The target is a YCII-related domain-containing protein from Cellulomonas.

Target sequence: MSTTTTWTVLLYGDEASWKALDGPALEALDASHRTFVARCAADGHEILASEQLEYAATARVVRRSAGRPAAPTDGPFAETAEQLGGFYLVRTADGVALAQLVAEVLTEDADIRPSVDHSA

Starting nanobody, numbered sequentially along the chain: QVQLVESGGGLVQAGGSLRLSCAASGANAPFARMTWFRQAPGKEREFVAAVNWFSGSTTYLPSVKGRFTISRDNAKNTVYLQMSSLKPEDTAVYYCGGRGFMGYNDDERYRYWGQGTQVTVSS

A model of the two together, with the target as the first chain:
């Protein structure tokens, strides 16, 4: 496993619950992410990018019907309680270890998937 | 405990330059995004420039684009604002703010603030 690949860590949660967090709870959430960043550096997981997304209601949504795009509408795209809140883009030789670290340190639900291998 | 300390403000003539610094202590890479704001007397605090800590991408208030440059030194946990071609309307207290990682509460988007540093541009 000397070869690295890029993994996307998609973070999900209930927006109503997030909006209700008080100051100490927000600080604890921040601390978990600071710990994640520090552990990534220590364990050889290279964070290439990270973004926090605005709440889903601010999104513009495009859907296809019969192969044709409908006019863009407001979000959310997903009709579930959990919404995409942000992501990390991570280069690592060990995606299983990365997923275990996410489970250990972060509190959000996560979908963690490698990039498609586009061998030319 | 994360703390932010601004420095580098002062009195400068129009057309001059200043370099502001914002040093963060208490954690490696304490924020996903570091931002400079300013507040002129009688006005609301306004966004000036931001830098993404990991990618290095930047965003600027249109009126300062081309005159101000935000940058970061990850090893020193420090963000800089290089200001040039300063105008009297740039006079303000400049604050650095840190947006927490995955901070989801709209009312507390910027939870880490410095005390500010005064920039005064004389005509």

Every structure and binding outcome here is a computed prediction, and nothing has been measured.

## Step 1: F101Y/R109N

In the binder's CDR3, Phe101 lies against the target's helical His33, Arg34 and Val37 and hydrogen-bonds through its backbone to Asp30. Arg109 forms a salt bridge with target Glu54.

The variant's affinity is estimated to be lower than that of the starting design, which stays. Its placement is too uncertain to show which swap matters.

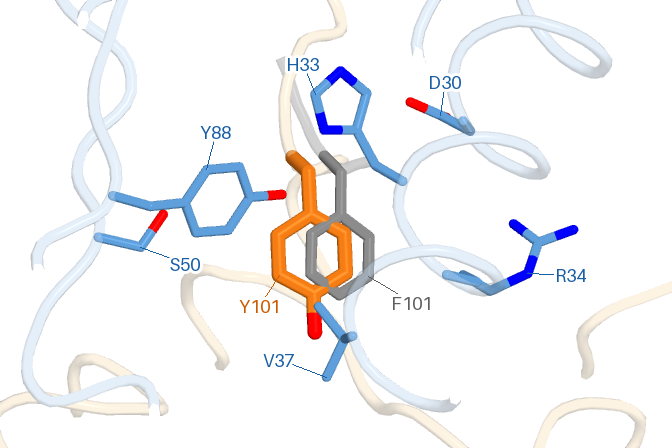
F101Y near target His33, Arg34 and Val37, with the old side chain gray, the new one orange and target residues blue. The close-ups each come from a single predicted structure, whose polar contacts are dashed; the text goes by what most predictions agree on, which may be fewer bonds.

## Step 2: Y104R/N105T

CDR3's Tyr104 touches target Trp18, Leu29, Gln52, Tyr55 and Gly85, with hydrogen bonds to Tyr55 and Glu108. Asn105 touches target Leu26 and bonds to Leu21's backbone.

This variant is predicted to bind better and becomes the best design so far. Arg104 rests against target Lys19 and bonds through its backbone to Gln52, while Thr105 touches Gln52 and hydrogen-bonds to Glu54. Binder Met102 gains target Trp18. Although several old contacts disappear, the pair may seat the loop better.

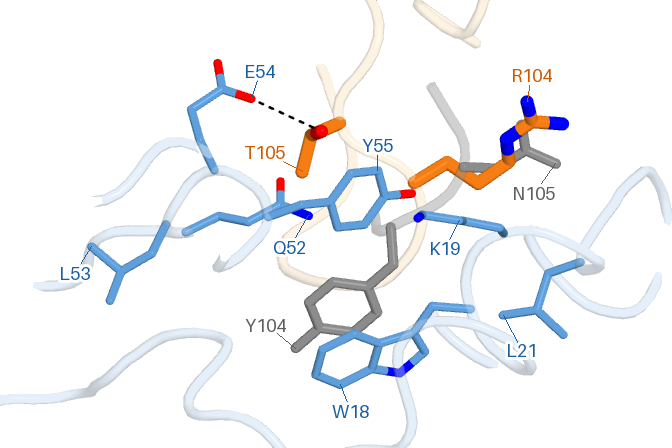
Y104R/N105T among target Trp18, Lys19, Gln52 and Glu54.

## Step 3: F54V/Y112F

Phe54, in CDR2, covers target Val37, Ile47, Ala49 and Ser50. CDR3's Tyr112 hydrogen-bonds to target Glu27, Asp30 and Arg34.

In the computational screen, F54V/Y112F is predicted to weaken binding and is dropped. Val54 reaches only Ile47, and Phe112 just grazes Glu27. Either reduced hydrophobic coverage or the missing hydroxyl could be responsible.

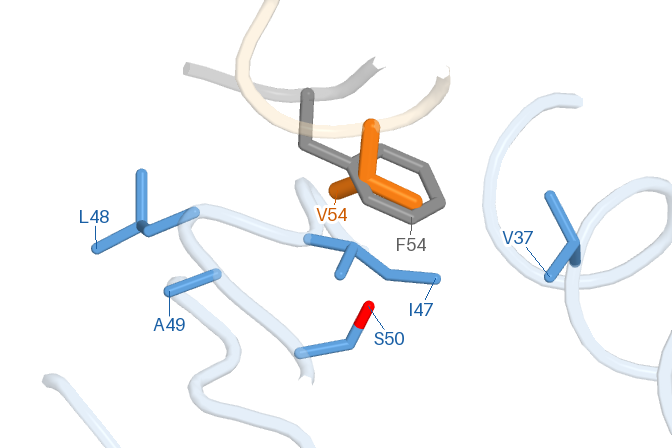
F54V beside target Val37, Ile47 and Ala49.

## Step 4: G100S/T105R

Binder Gly100 only brushes target Asp30 and Gln52, while Thr105 touches Gln52 and bonds to Glu54.

The variant's estimated affinity is far below that of the best design so far, and the model cannot place it reliably. Arginine could in principle pair with Glu54, but its length, or a side chain at position 100, may disturb the loop.

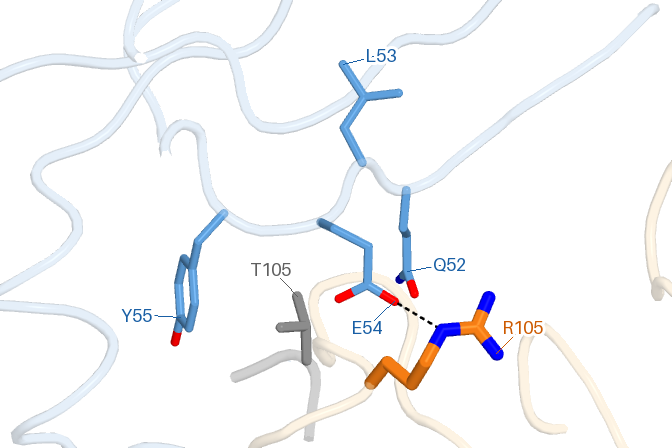
T105R near target Gln52, Glu54 and Tyr55.

## Step 5: R104Y/T105D

Binder Arg104 contacts target Lys19 and Gln52, and Thr105 bonds to Glu54. The first swap restores the original tyrosine.

This variant is predicted to bind much worse, with no dependable binding geometry. Asp105 might repel the acidic Glu54, though its effect cannot be separated from the loss of Arg104.

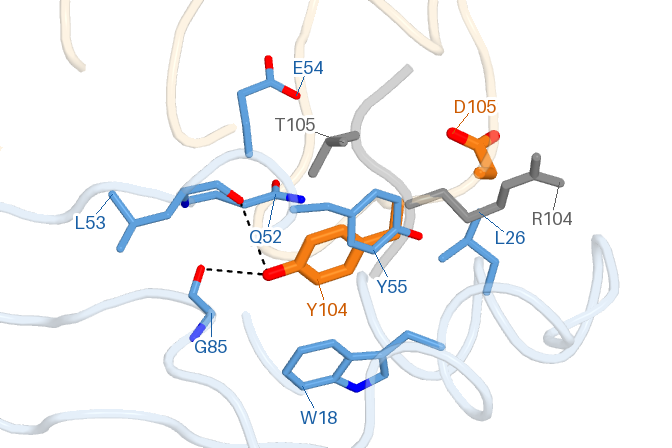
R104Y/T105D among target Trp18, Gln52, Glu54 and Tyr55.

## Step 6: M102N/Y112H

CDR3's Met102 nestles among target Leu11, Trp18, His33, Gly85, Gly86 and Glu108. Tyr112 bonds to target Glu27, Asp30 and Arg34.

The pair is predicted to weaken binding sharply, and the complex becomes uncertain. Asparagine probably suits the partly hydrophobic pocket poorly, and histidine may fall short of tyrosine's partners.

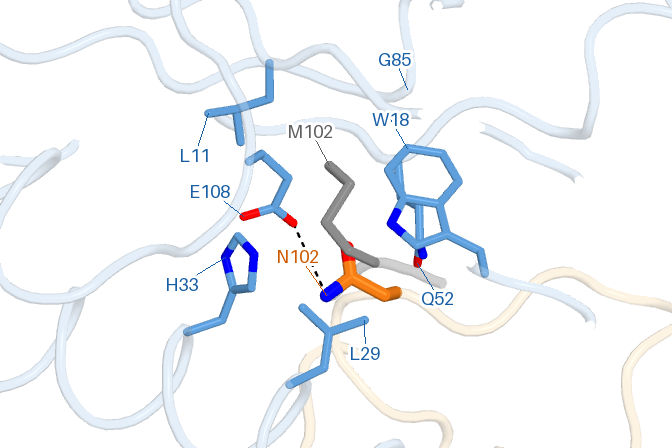
M102N among target Leu11, Trp18 and His33.

## Step 7: G100L/G103P

Binder Gly100 skims target Asp30 and Gln52, and Gly103 makes a backbone hydrogen bond to Gln52.

Estimated affinity falls far below that of the best design so far, and no clear arrangement emerges. Leucine adds bulk, while proline stiffens the backbone and lacks an amide hydrogen. Either could upset a turn that relies on glycine.

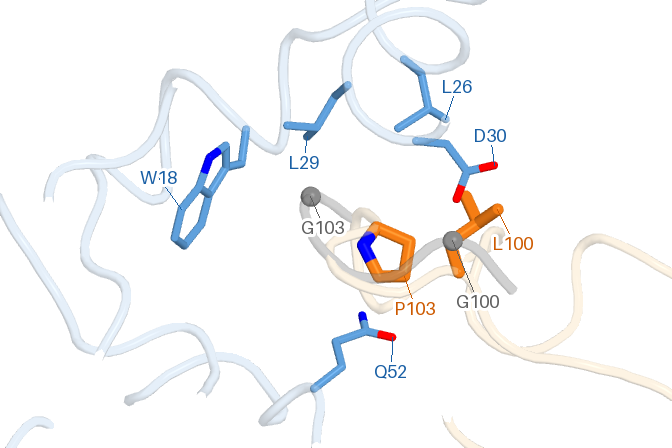
G100L/G103P near target Leu29, Asp30 and Gln52.

## Step 8: F54I/R104H

Binder Phe54 covers the target patch around Val37 and Ile47, while Arg104 meets Lys19 and Gln52.

The variant is expected to bind much worse, and its position is unresolved. Isoleucine stays hydrophobic but lacks the broad ring, and histidine is shorter than arginine and mostly uncharged. Either loss may count.

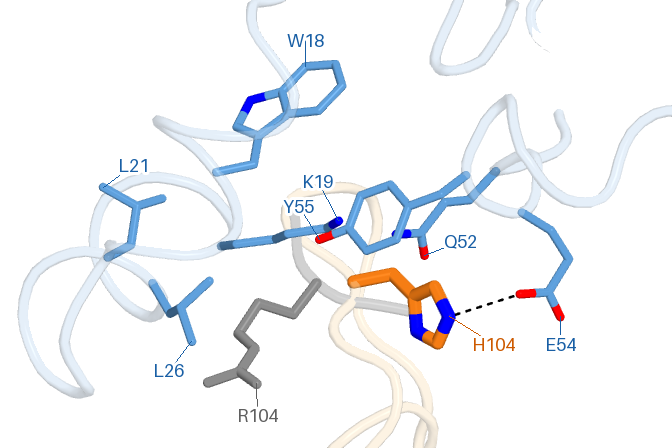
R104H near target Trp18, Lys19 and Gln52.

## Step 9: S55A/R104Q

CDR2's Ser55 makes only glancing contact with target Leu48. Arg104 again starts against target Lys19 and Gln52.

The screen predicts a large loss of binding and gives no trustworthy geometry. Since Ser55 touches so little, replacing arginine is the likelier cause, though this is not tested alone.

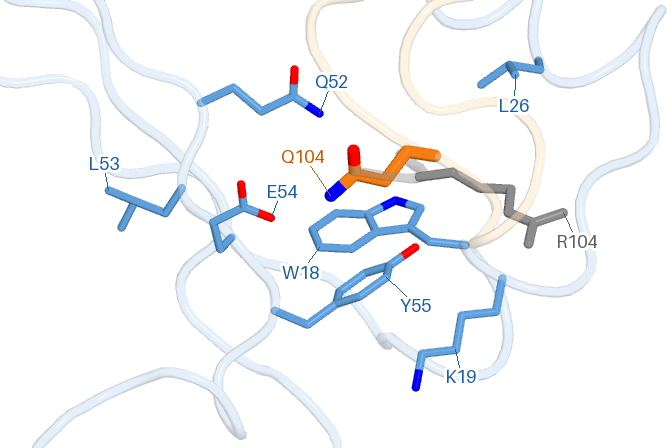
R104Q near target Lys19, Leu26 and Gln52.

## Step 10: F54N/G103F

Binder Phe54 sits on target Val37, Ile47, Ala49 and Ser50, and Gly103's backbone bonds to Gln52.

Affinity is estimated to be far lower than that of the best design so far, with the binder's placement in doubt. Asparagine puts a polar group on a largely nonpolar patch, and a ring at position 103 may crowd the loop.

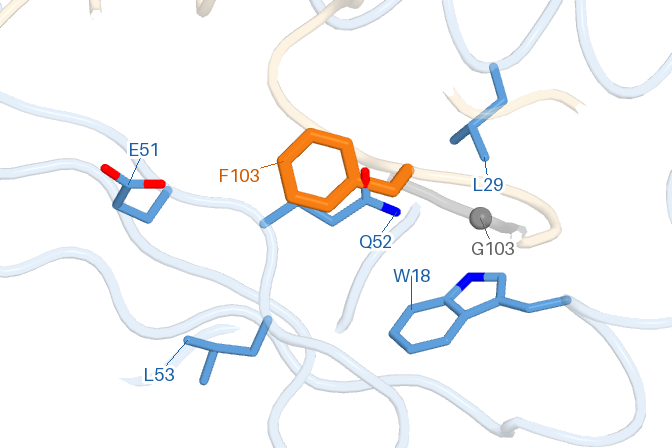
G103F, laid onto the earlier design's pose, near target Trp18, Leu29 and Gln52.

## Step 11: N52K/F101Y

CDR2's Asn52 now scarcely reaches target Ser50 and Glu51. Phe101 rests on target His33, Val37 and Tyr88.

This variant is predicted to bind better and becomes the best design so far. Lys52 forms a salt bridge with Glu51, and Tyr101 keeps the ring contacts while adding Ser50, which Phe54 releases. The charge pair and the extra reach are both plausible contributors.

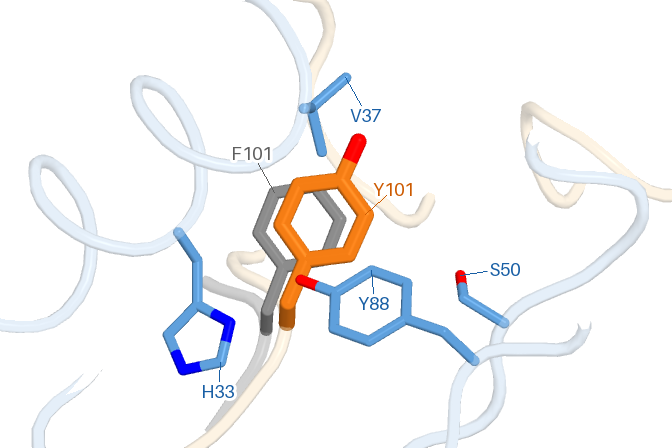
F101Y among target His33, Val37, Ser50 and Tyr88.

## Step 12: M102N

Binder Met102, still in the target pocket lined by Leu11, Trp18 and His33, is now swapped alone.

M102N is predicted to weaken binding greatly, leaving no well-defined complex. This swap alone could therefore explain step 6. The pocket appears to need a long, nonpolar side chain.

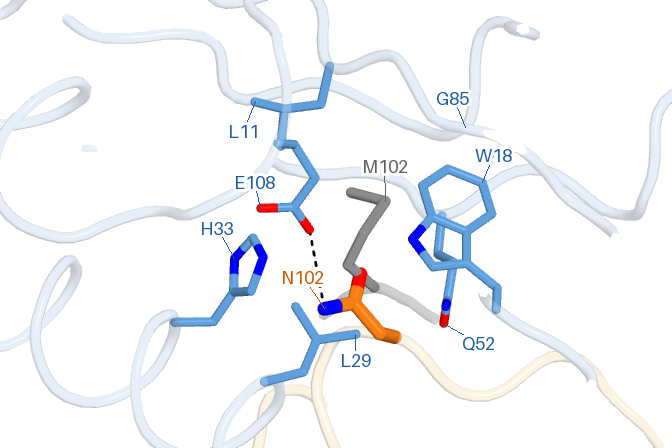
M102N beside target Leu11, Trp18, Leu29 and His33.

## Step 13: G103E/Y110E

Binder Gly103 bonds through its backbone to target Gln52. Tyr110, also in CDR3, has no lasting contact with the target.

The variant's estimated affinity is far below that of the best design so far. Glu103 keeps the backbone bond and Glu110 finds no steady partner. Met102 shifts from target Leu11 and Gly85 toward Leu29, and Tyr101 trades Ser50 for Asp30 and Arg34. The swaps may unseat the loop, and both add negative charge near an acidic surface.

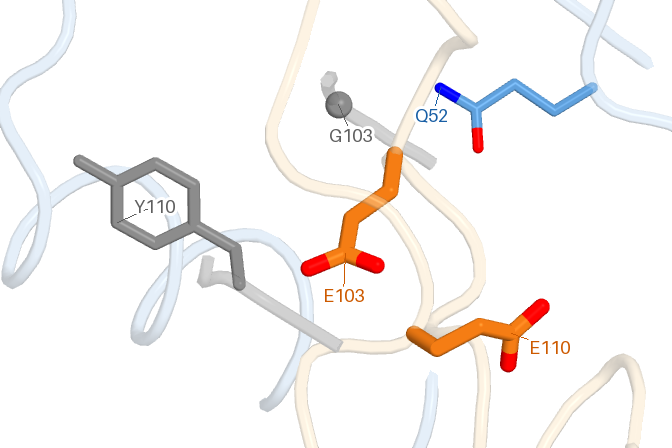
G103E/Y110E with target Gln52, the old binder laid onto the new pose.

## Step 14: R109N

Binder Arg109, originally paired with target Glu54, no longer holds any steady contact.

The R109N variant is predicted to bind better and is carried forward. Asn109 hydrogen-bonds to target Gln52 as Thr105 lets go of it. Tyr101 gains a backbone bond to target Asp30, which Arg111 now also touches. A short amide seems more useful here than an unpaired arginine. The same swap appeared in step 1, so its value probably depends on the surrounding residues.

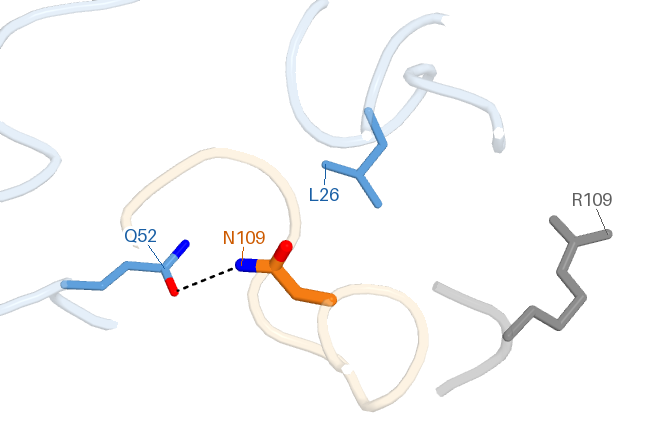
R109N near target Leu26 and Gln52, the old binder laid onto the new pose.

## Step 15: T105N/Y112W

Binder Thr105 now lies against target Glu54 and Tyr55, with a backbone bond to Tyr55. Tyr112 touches and hydrogen-bonds to target Glu27.

The screen predicts much weaker binding. Asn105 keeps both neighbors and adds Gln52, but bonds to Leu53's backbone instead. Trp112 touches Asp30 and gives up Glu27. Binder Tyr101 and Arg104 lose hydrogen bonds to target Asp30 and Lys19, respectively. Arg111's new salt bridge with Asp30 apparently cannot offset the disruption.

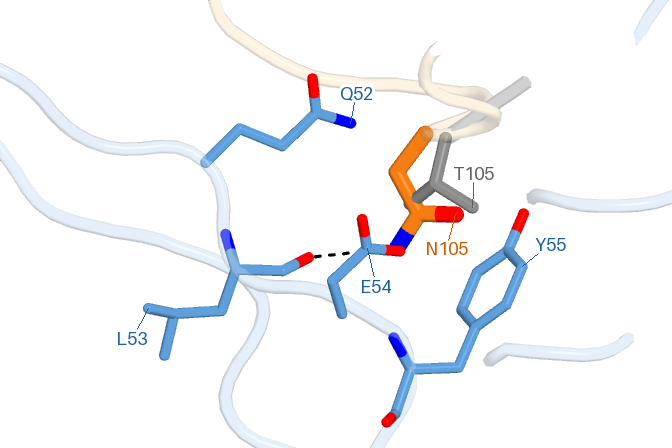
T105N beside target Gln52, Leu53, Glu54 and Tyr55.

## Step 16: A29M

Ala29, in CDR1, sits against the target's helical Arg34 and Val37.

Estimated affinity is far lower than that of the best design so far. Met29 retains only Arg34. Binder Tyr112 gains bonds to target Asp30 and Arg34, but Tyr101 loses its bond to Asp30 and Arg111 its salt bridge with Glu27. The longer side chain probably shifts the binder along the helix.

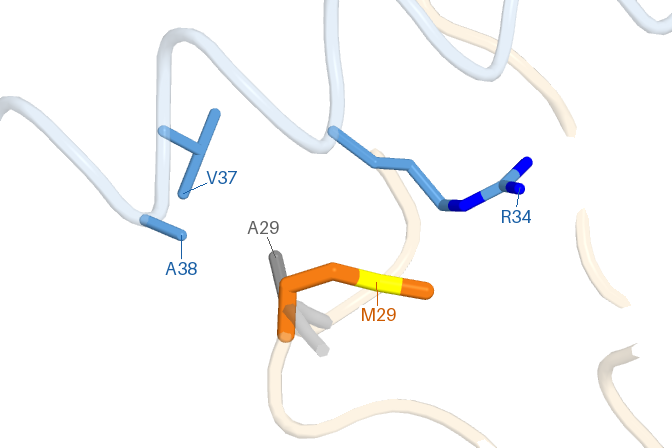
A29M beside target Arg34, Val37 and Ala38.

## What the predictions favor

The best design overall comes from step 14. It carries N52K/F101Y/Y104R/N105T/R109N and is predicted to bind far better than the start, with a confidently modelled interface.

Final sequence: QVQLVESGGGLVQAGGSLRLSCAASGANAPFARMTWFRQAPGKEREFVAAVKWFSGSTTYLPSVKGRFTISRDNAKNTVYLQMSSLKPEDTAVYYCGGRGYMGRTDDENYRYWGQGTQVTVSS

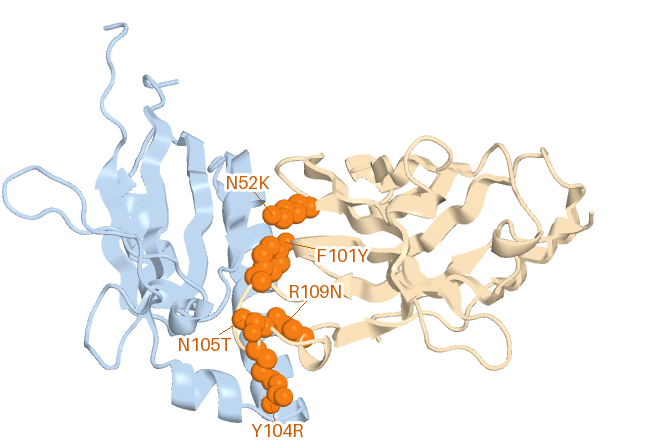
The final complex, with the target pale blue, the binder pale orange and the changed side chains as orange spheres.

The predictions favor a CDR3 anchored by long, nonpolar Met102 in the target's Leu11/Trp18/His33 pocket, with Tyr101's ring against His33 and Val37. Beside it, Phe54 covers the target's Val37/Ile47/Ala49 patch, and small Ala29 fits against the helix.

Around this core, the preferred side chains are polar. Binder Lys52 and Arg111 pair with target Glu51 and Glu27, and Tyr112 also bonds to Glu27. Long Arg104 reaches the target backbone at Lys19 and Leu21, compact Thr105 meets Glu54 and Tyr55, and Asn109 bonds to Gln52.

The clearest things to avoid are a short polar residue at binder position 102 and bulk at 29. Evidence from paired swaps also argues, less firmly, against replacing Gly100 or Gly103, removing the ring at 54 or the hydroxyl at 112, and adding acidic residues to CDR3.